# Design review: a nanobody against a bacterial DUF985 protein

The nanobody covered a patch of a bacterial DUF985 domain-containing protein where a proline-containing loop from early in the chain lay near phenylalanine and leucine side chains from much later. All structures and binding outcomes here are predictions from modeled complexes, not measurements.

Target sequence: MDTKEDIIKKLGLLPLPGEGGYYRETYRSGATVDAKSVGIDAEGRRSVGTAIFYLVGPDEFSALHRLKTDELFHFYAGDPVEMLQISEDGTVKKVLLGPDVLSGHEPQVLVQAGVWQGTRLQGRGSWALLGTTMAPGFEFSDFELGARKALTARYPKLTADIERFTRSE

Starting nanobody: EVQLVESGGGLVQPGGSLRLSCAASGFTFIVLYDSWVRQAPGKGLEWIGRIFEFGTTDYNPSLKSLVTISRDNSKNTLYLQMNSLRAEDTATYYCARLVFGDGKFFEIWGQGTTVTVSS

Co-folded model of the target and the binder:
Amino acid sequence: MDTKEDIIKKLGLLPLPGEGGYYRETYRSGATVDAKSVGIDAEGRRSVGTAIFYLVGPDEFSALHRLKTDELFHFYAGDPVEMLQISEDGTVKKVLLGPDVLSGHEPQVLVQAGVWQGTRLQGRGSWALLGTTMAPGFEFSDFELGARKALTARYPKLTADIERFTRSE
Amino acid sequence: EVQLVESGGGLVQPGGSLRLSCAASGFTFIVLYDSWVRQAPGKGLEWIGRIFEFGTTDYNPSLKSLVTISRDNSKNTLYLQMNSLRAEDTATYYCARLVFGDGKFFEIWGQGTTVTVSS
């Protein structure tokens, strides 16, 4: 089994501030659309689509964050990943991303725009390599990290879940 | 408080070389990458390239053979080396820094420095 460090080196992955984990954008469509014309509450244009690799190991996780466009997760390799989704109204969805479809893993998962999302390795996994595709494509200006205090104040019944997917400041 | 200031622009002859500098000050945010972007008179913005925290570079393929981006972390200064300049390289050159702070990413831009390539 390859190590997390071997995969980072092989794929040229970079650390992702705020969220955590490691990423590299591998595709960005040259075609663009005006953000407001496709219902995004933002100025400017967006690529029609983007794709990244995303890697998470045992010493980090993808902290709760939200984006202004839909994100589709793809499981590529490694150990299963827990995903937490929190809708604006407080509805929770918990998903296990992984390769074993017949055992209840989901190899492909949608996170709709505006949904708070976080991911971490299940249990004592060594690493997970995911991909994400976004349409319209990703822009850093669309990213918002969830602050633990604000999220627990907004969703007090979800405090334990939020604490597992945020960092104390 | 945070500031990027470009320098090194001016008049240069065709075929010449020029190194632009971008001095950063006042930054307490986490830096993801720095970029160079240019705008020729009457044209839109053209991305030149970027340099990441660990020194990896990524260039506009059409400019890759003509430019080199580097950074001196001890001086907090970003550089753009340009070679074999042509009249079409006449533009205002900007540096930009993508940072993370207060839960968000945002770009901070310099004021630009003008390069004119002419005999």

Numbering runs sequentially along each chain, not by an antibody scheme. Initially, the binder's CDR1 touched target P17 and F140, CDR2 touched target L14 and P15, and CDR3 covered target P17, G18, F140, F143 and L145. Each mutant was made from the best binder so far, called the reference, and compared with it.

## 1. V31P + G103Y

Binder V31, in CDR1, had no lasting target contact, while G103, in CDR3, formed a backbone-to-backbone hydrogen bond with target L145. Tighter binding was computed for the pair, and this mutant became the reference.

Y103 kept the bond and packed against target L145 and A147, and binder Y33 gained contact with target F140. The tyrosine ring plausibly covered surface that glycine left bare, although P31, still off the target, may have helped by stiffening CDR1.

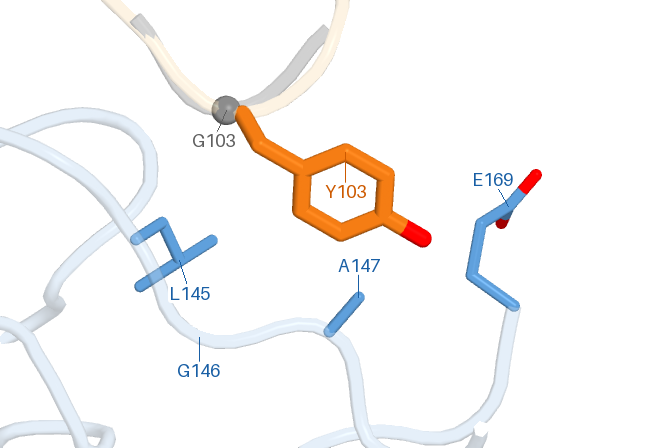
G103Y beside target L145, G146, A147 and E169, with the old side chain gray, the new one orange and target residues blue. Dashes in these pictures mark polar contacts in a single prediction; the description keeps to bonds found in a majority of the models.

## 2. F100W + Y103W + F105I

In CDR3, F100 had touched target P17, G18 and L145, Y103 target L145 and A147, and F105 target P17, F140 and F143. With these changes in place, predicted binding was weaker than for the reference.

The binder shifted. W103 reached target E169 but lost the backbone bond, and I105 retained only target F140. Those losses may have outweighed W100's added contact with target F143.

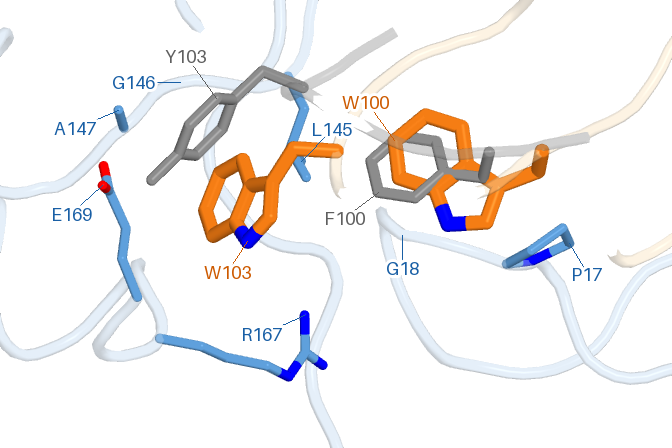
Y103W and F100W near target P17, G18, L145, A147 and E169.

## 3. L32M + F105K

Binder L32, in CDR1, and F105 had shared target P17 and F140, with F105 also reaching target F143. Given these changes, predicted binding dropped sharply.

The mutant could not be placed reliably, leaving no contacts to interpret. Putting a charged lysine against nonpolar rings was a plausible cause.

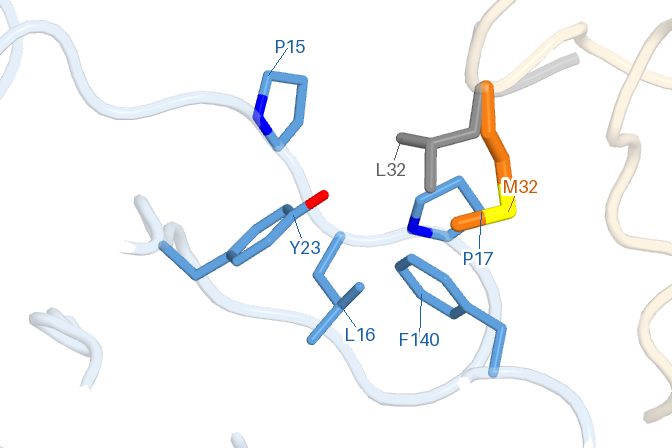
L32M overlaid on the reference pose, near target P15, P17, Y23 and F140.

## 4. I30T + Y33E + E53P

In CDR1, I30 had rested on target P17 and Y33 on target F140; E53, in CDR2, had no consistent partner. The computed result was tighter binding, and all three changes were carried forward.

T30 made no stable contact, E33 packed on target F140 despite the nearby negative charge of target E139, and P53 grazed target L14 and Y23. Binder F52 moved from target L14 to R28. Binder R50 also approached that positive arginine but formed a salt bridge with target E139, which may have contributed to the gain.

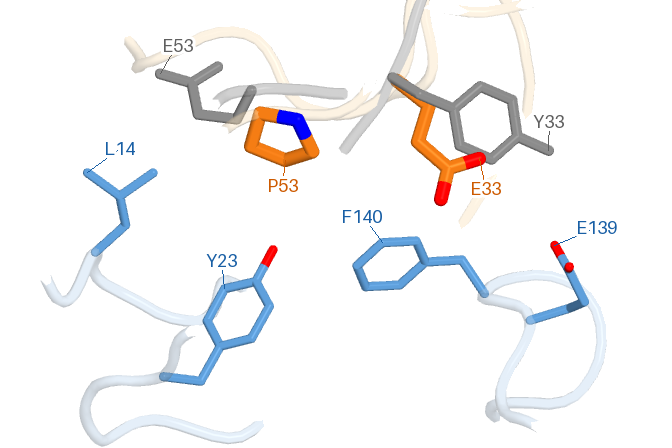
Y33E and E53P near target L14, Y23, E139 and F140, with the old binder overlaid on the new pose.

## 5. Y103W + F105M

Binder Y103 had packed on target L145 and A147 and hydrogen-bonded to target L145 and E169; F105 had covered target P17, F140 and F143. With both replaced, modeled binding was far weaker than for the reference.

No dependable complex emerged. Tryptophan lacks tyrosine's hydroxyl and methionine lacks a flat ring, so both CDR3 sites may have fitted less well.

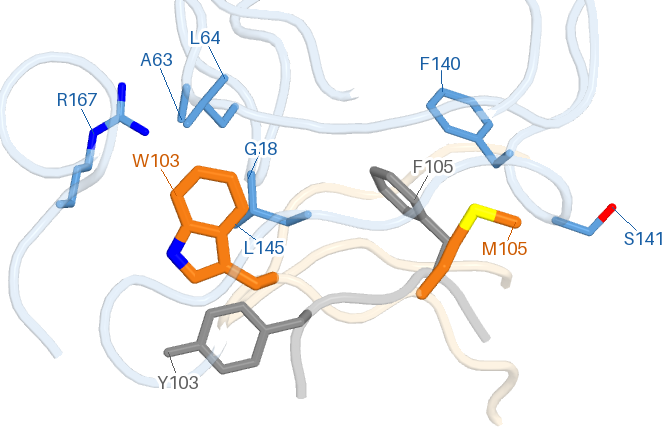
Y103W and F105M overlaid on the reference pose, near target G18, F140, L145 and R167.

## 6. T30I + F100Y + Y103G

Binder T30 had been free of the target, F100 had touched target G18 and L145, and Y103 target L145, A147 and E169. Expected binding fell steeply with these changes.

The binder's position was uncertain. Removing one CDR3 ring while adding a polar hydroxyl to another may have undermined packing around target L145.

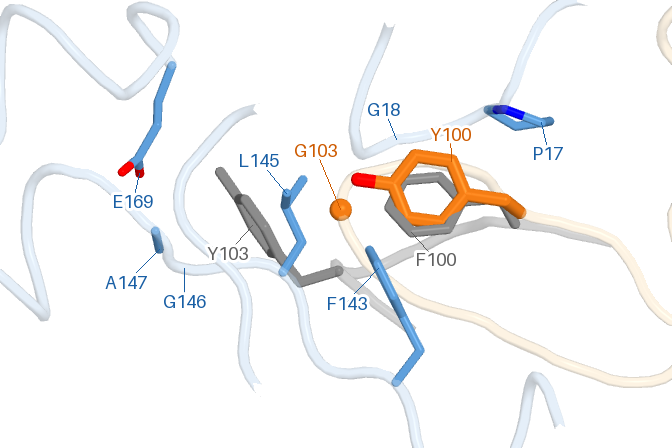
F100Y and Y103G overlaid on the reference pose, near target P17, G18, L145 and A147.

## 7. T30I + F52R + Y103G

Binder T30 had lacked a partner, F52 had lain against target R28, and Y103 had engaged target L145, A147 and E169. Essentially unaltered binding was computed, and the reference was kept.

I30 touched target P15, R52 stayed against target R28 and formed a salt bridge with target E139, and binder P53 reached target F140. G103 retained only the backbone bond. The new contacts may have offset the missing ring.

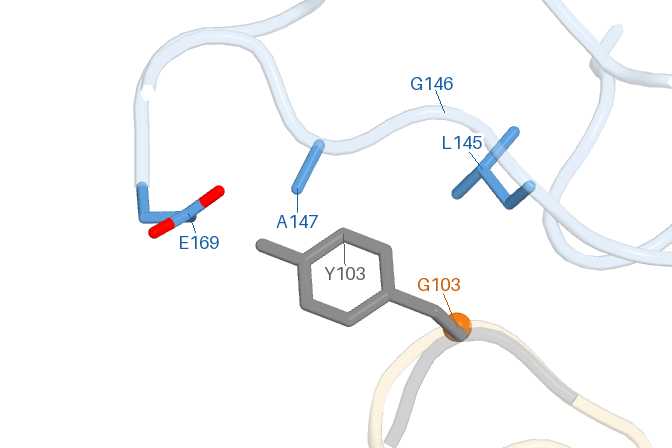
Y103G beside target L145, G146, A147 and E169.

## 8. F54N + K104G + F105D

F54, in CDR2, had covered target L14, Y23 and R24. In CDR3, K104 had touched target E144, and F105 target P17, F140 and F143. With all three changed, predicted binding was much weaker than for the reference.

Modeling found no trustworthy arrangement. Exchanging two rings for small polar groups probably stripped nonpolar packing from both loops.

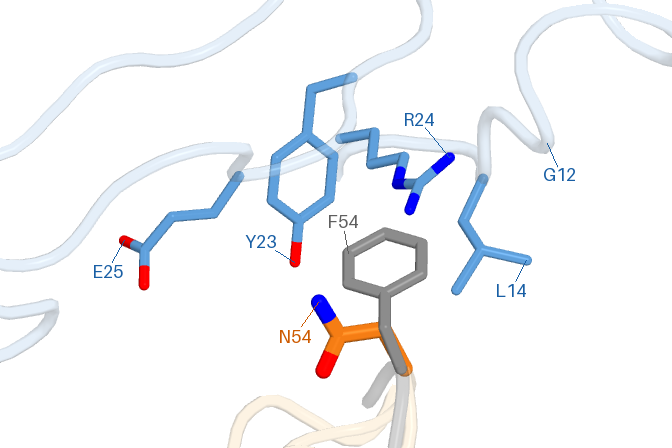
F54N overlaid on the reference pose, near target L14, Y23 and R24.

## 9. F29D + F52R + F106T

Neither F29 in CDR1 nor F106 in CDR3 had consistently touched the target, while F52 had packed on target R28. Predicted binding rose with these changes, making this mutant the reference.

D29 brushed target P17, and T106 stayed clear. R52 packed on target R28, as flat arginine groups can despite like charges, but lacked the salt bridge seen in mutant 7. The benefit may have been indirect, since binder P53 gained target F140 and binder F100 regained target P17.

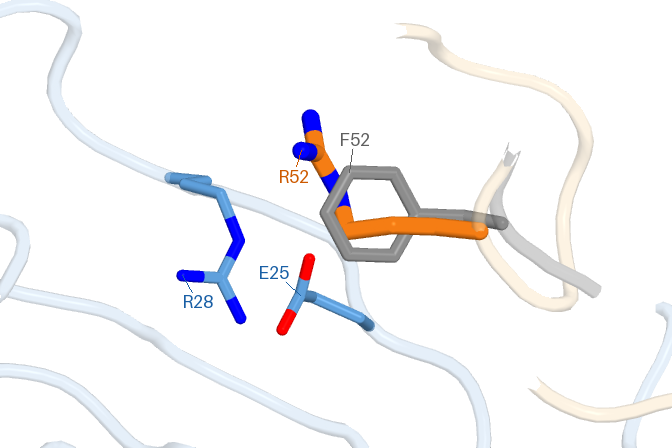
F52R beside target E25 and R28.

## 10. R52F + Y103G

Binder R52 had contacted target R28, and Y103 had lain along target L145, G146 and A147. Weaker binding was computed for this double reversion.

F52 still touched target R28, and G103 kept only the backbone bond. Binder T30, P53 and F100 lost target L14, F140 and F143, respectively, suggesting a looser fit across the interface.

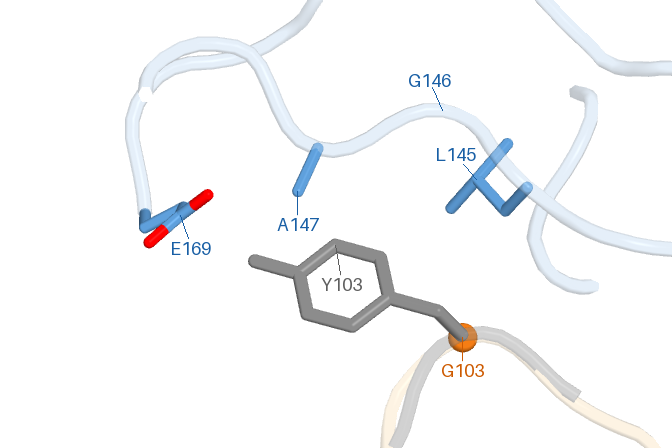
Y103G near target L145, G146, A147 and E169.

## 11. L98F + F100R + Y103A

In CDR3, L98 had touched target F140, F100 target P17, G18, F143 and L145, and Y103 target L145 through A147. With these changes in place, modeled binding was far weaker than for the reference.

No reliable placement resulted. Charge at a nonpolar site, crowding at binder position 98 and the lost tyrosine ring were all possible causes.

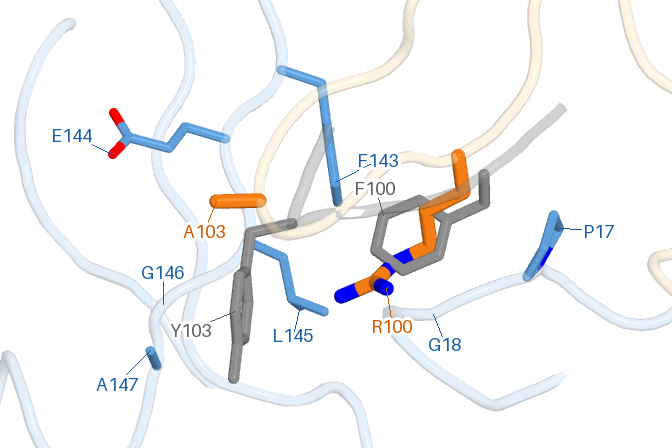
F100R and Y103A near target P17, F143, L145 and A147.

## 12. R52H + F100G + Y103M

Binder R52 had met target R28, F100 had bridged target P17 and G18 to F143 and L145, and Y103 had covered target L145 through A147. Given these changes, predicted binding dropped greatly.

H52 kept target R28, but G100 only skimmed target P17, and M103 held just target A147, without the backbone bond. Much of CDR3's packing had gone, which likely explained the decline.

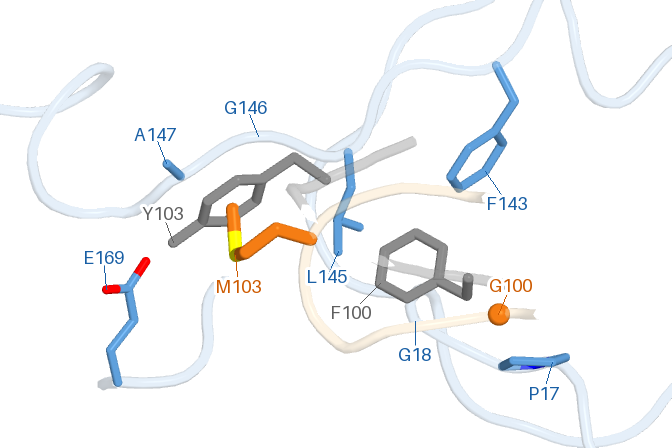
Y103M and F100G near target P17, F143, L145 and A147.

## 13. R50D + F100Y + Y103F

R50, in CDR2, had formed the salt bridge with target E139, while F100 and Y103 had covered target L145 and its surroundings. The computed result was far weaker binding.

D50 had no stable partner, Y100 missed target F143, and F103 touched target L145, A147 and E169 without the backbone bond. Aspartate would be expected to repel target E139, but its effect could not be separated from the CDR3 losses.

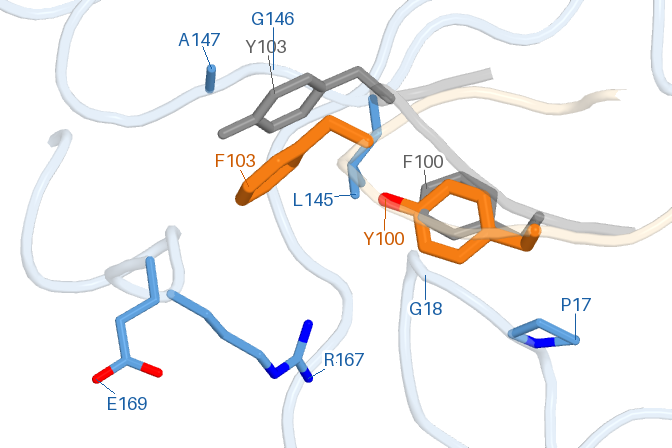
Y103F and F100Y near target P17, G18, L145, A147 and E169.

## 14. P53L + F100T + Y103F

Binder P53 had rested on target F140, F100 on target P17, G18, F143 and L145, and Y103 on target L145 through A147. With these replaced, expected binding was much weaker than for the reference.

L53 moved to target L14 and Y23, T100 merely grazed target P17 and G18, and F103 kept its packing but lost the backbone bond. Threonine was probably too short to fill the phenylalanine's place.

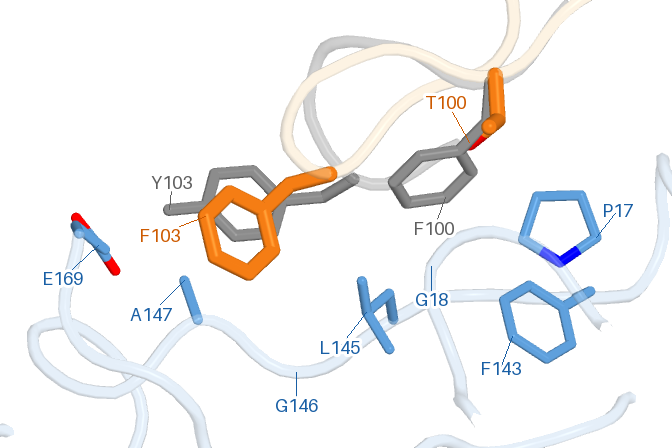
Y103F and F100T near target P17, G18, F143, L145 and A147.

## 15. R52S + Y103W + F105M

Binder R52 had touched target R28, Y103 target L145 through A147, and F105 target P17, F140 and F143. Modeled binding fell with these changes.

S52 lost contact, and M105 gave up target P17. W103 extended to target R167 and E169 but lacked the backbone bond, so its wider reach apparently did not repay the losses.

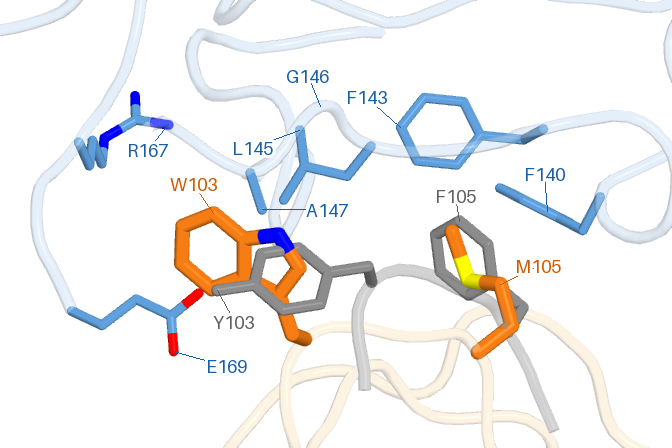
Y103W and F105M near target F140, F143, L145, R167 and E169.

## 16. P53F + Y103G

Binder P53 had packed against target F140, and Y103 against target L145 through A147. Weaker binding was computed for the pair.

F53 touched target L14 instead, binder F54 lost target Y23, and G103 made only the backbone bond. The larger residue may have disturbed CDR2 while CDR3 lost packing.

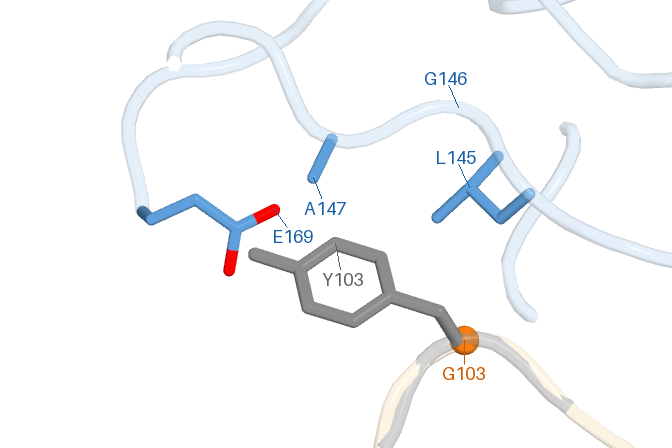
Y103G alongside target L145, G146, A147 and E169.

## 17. F54L + F100I

Binder F54 had covered target L14, Y23 and R24, and F100 target P17, G18, F143 and L145. With both changed, predicted binding was far weaker than for the reference.

The complex was too uncertain to show contacts. Both replacements were nonpolar, suggesting that ring shape or size mattered at one or both sites.

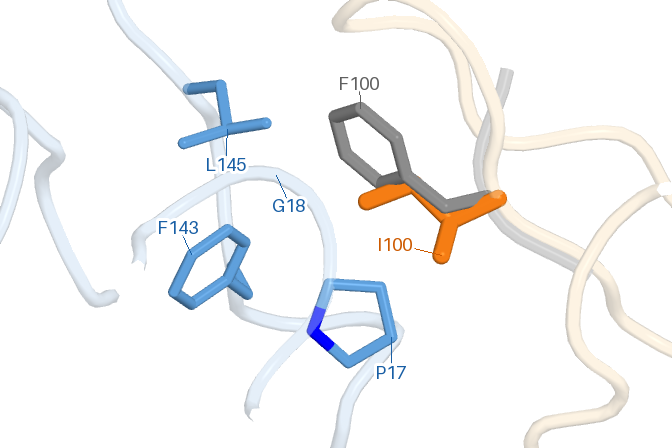
F100I beside target P17, G18, F143 and L145.

## What the predictions favored

Mutant 9 was the best design, with far stronger predicted binding than the start. It carried F29D + I30T + V31P + Y33E + F52R + E53P + G103Y + F106T.

Final nanobody: EVQLVESGGGLVQPGGSLRLSCAASGFTDTPLEDSWVRQAPGKGLEWIGRIRPFGTTDYNPSLKSLVTISRDNSKNTLYLQMNSLRAEDTATYYCARLVFGDYKFTEIWGQGTTVTVSS

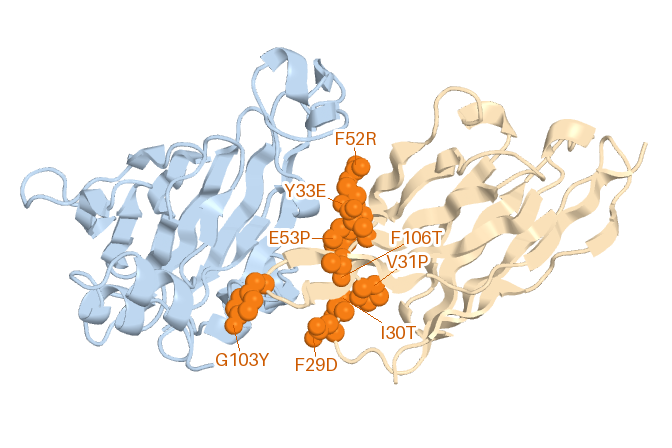
The final complex, with the target pale blue, the binder pale orange and side chains that differ from the start as orange spheres.

Every mutant combined changes, so preferences at single positions remain inferences. The predictions favored an aromatic CDR3: phenylalanine at binder positions 100 and 105, linking target P17 to the F140, F143 and L145 patch, and tyrosine at 103. Among the residues tried at 103, only tyrosine was seen to combine side-chain packing with the backbone bond to target L145.

Around that core, they favored nonpolar binder L32, P53 and L98 on target F140, and the ring of binder F54 on target L14, Y23 and R24. Arginine suited binder position 50, paired with target E139, and position 52, against target R28.

The changes to avoid, on these predictions, were charged or small residues in place of the interface phenylalanines, and charge reversal at binder position 50. Even conservative replacements of binder F54, F100, Y103 or F105 appeared only in mutants predicted to bind more weakly.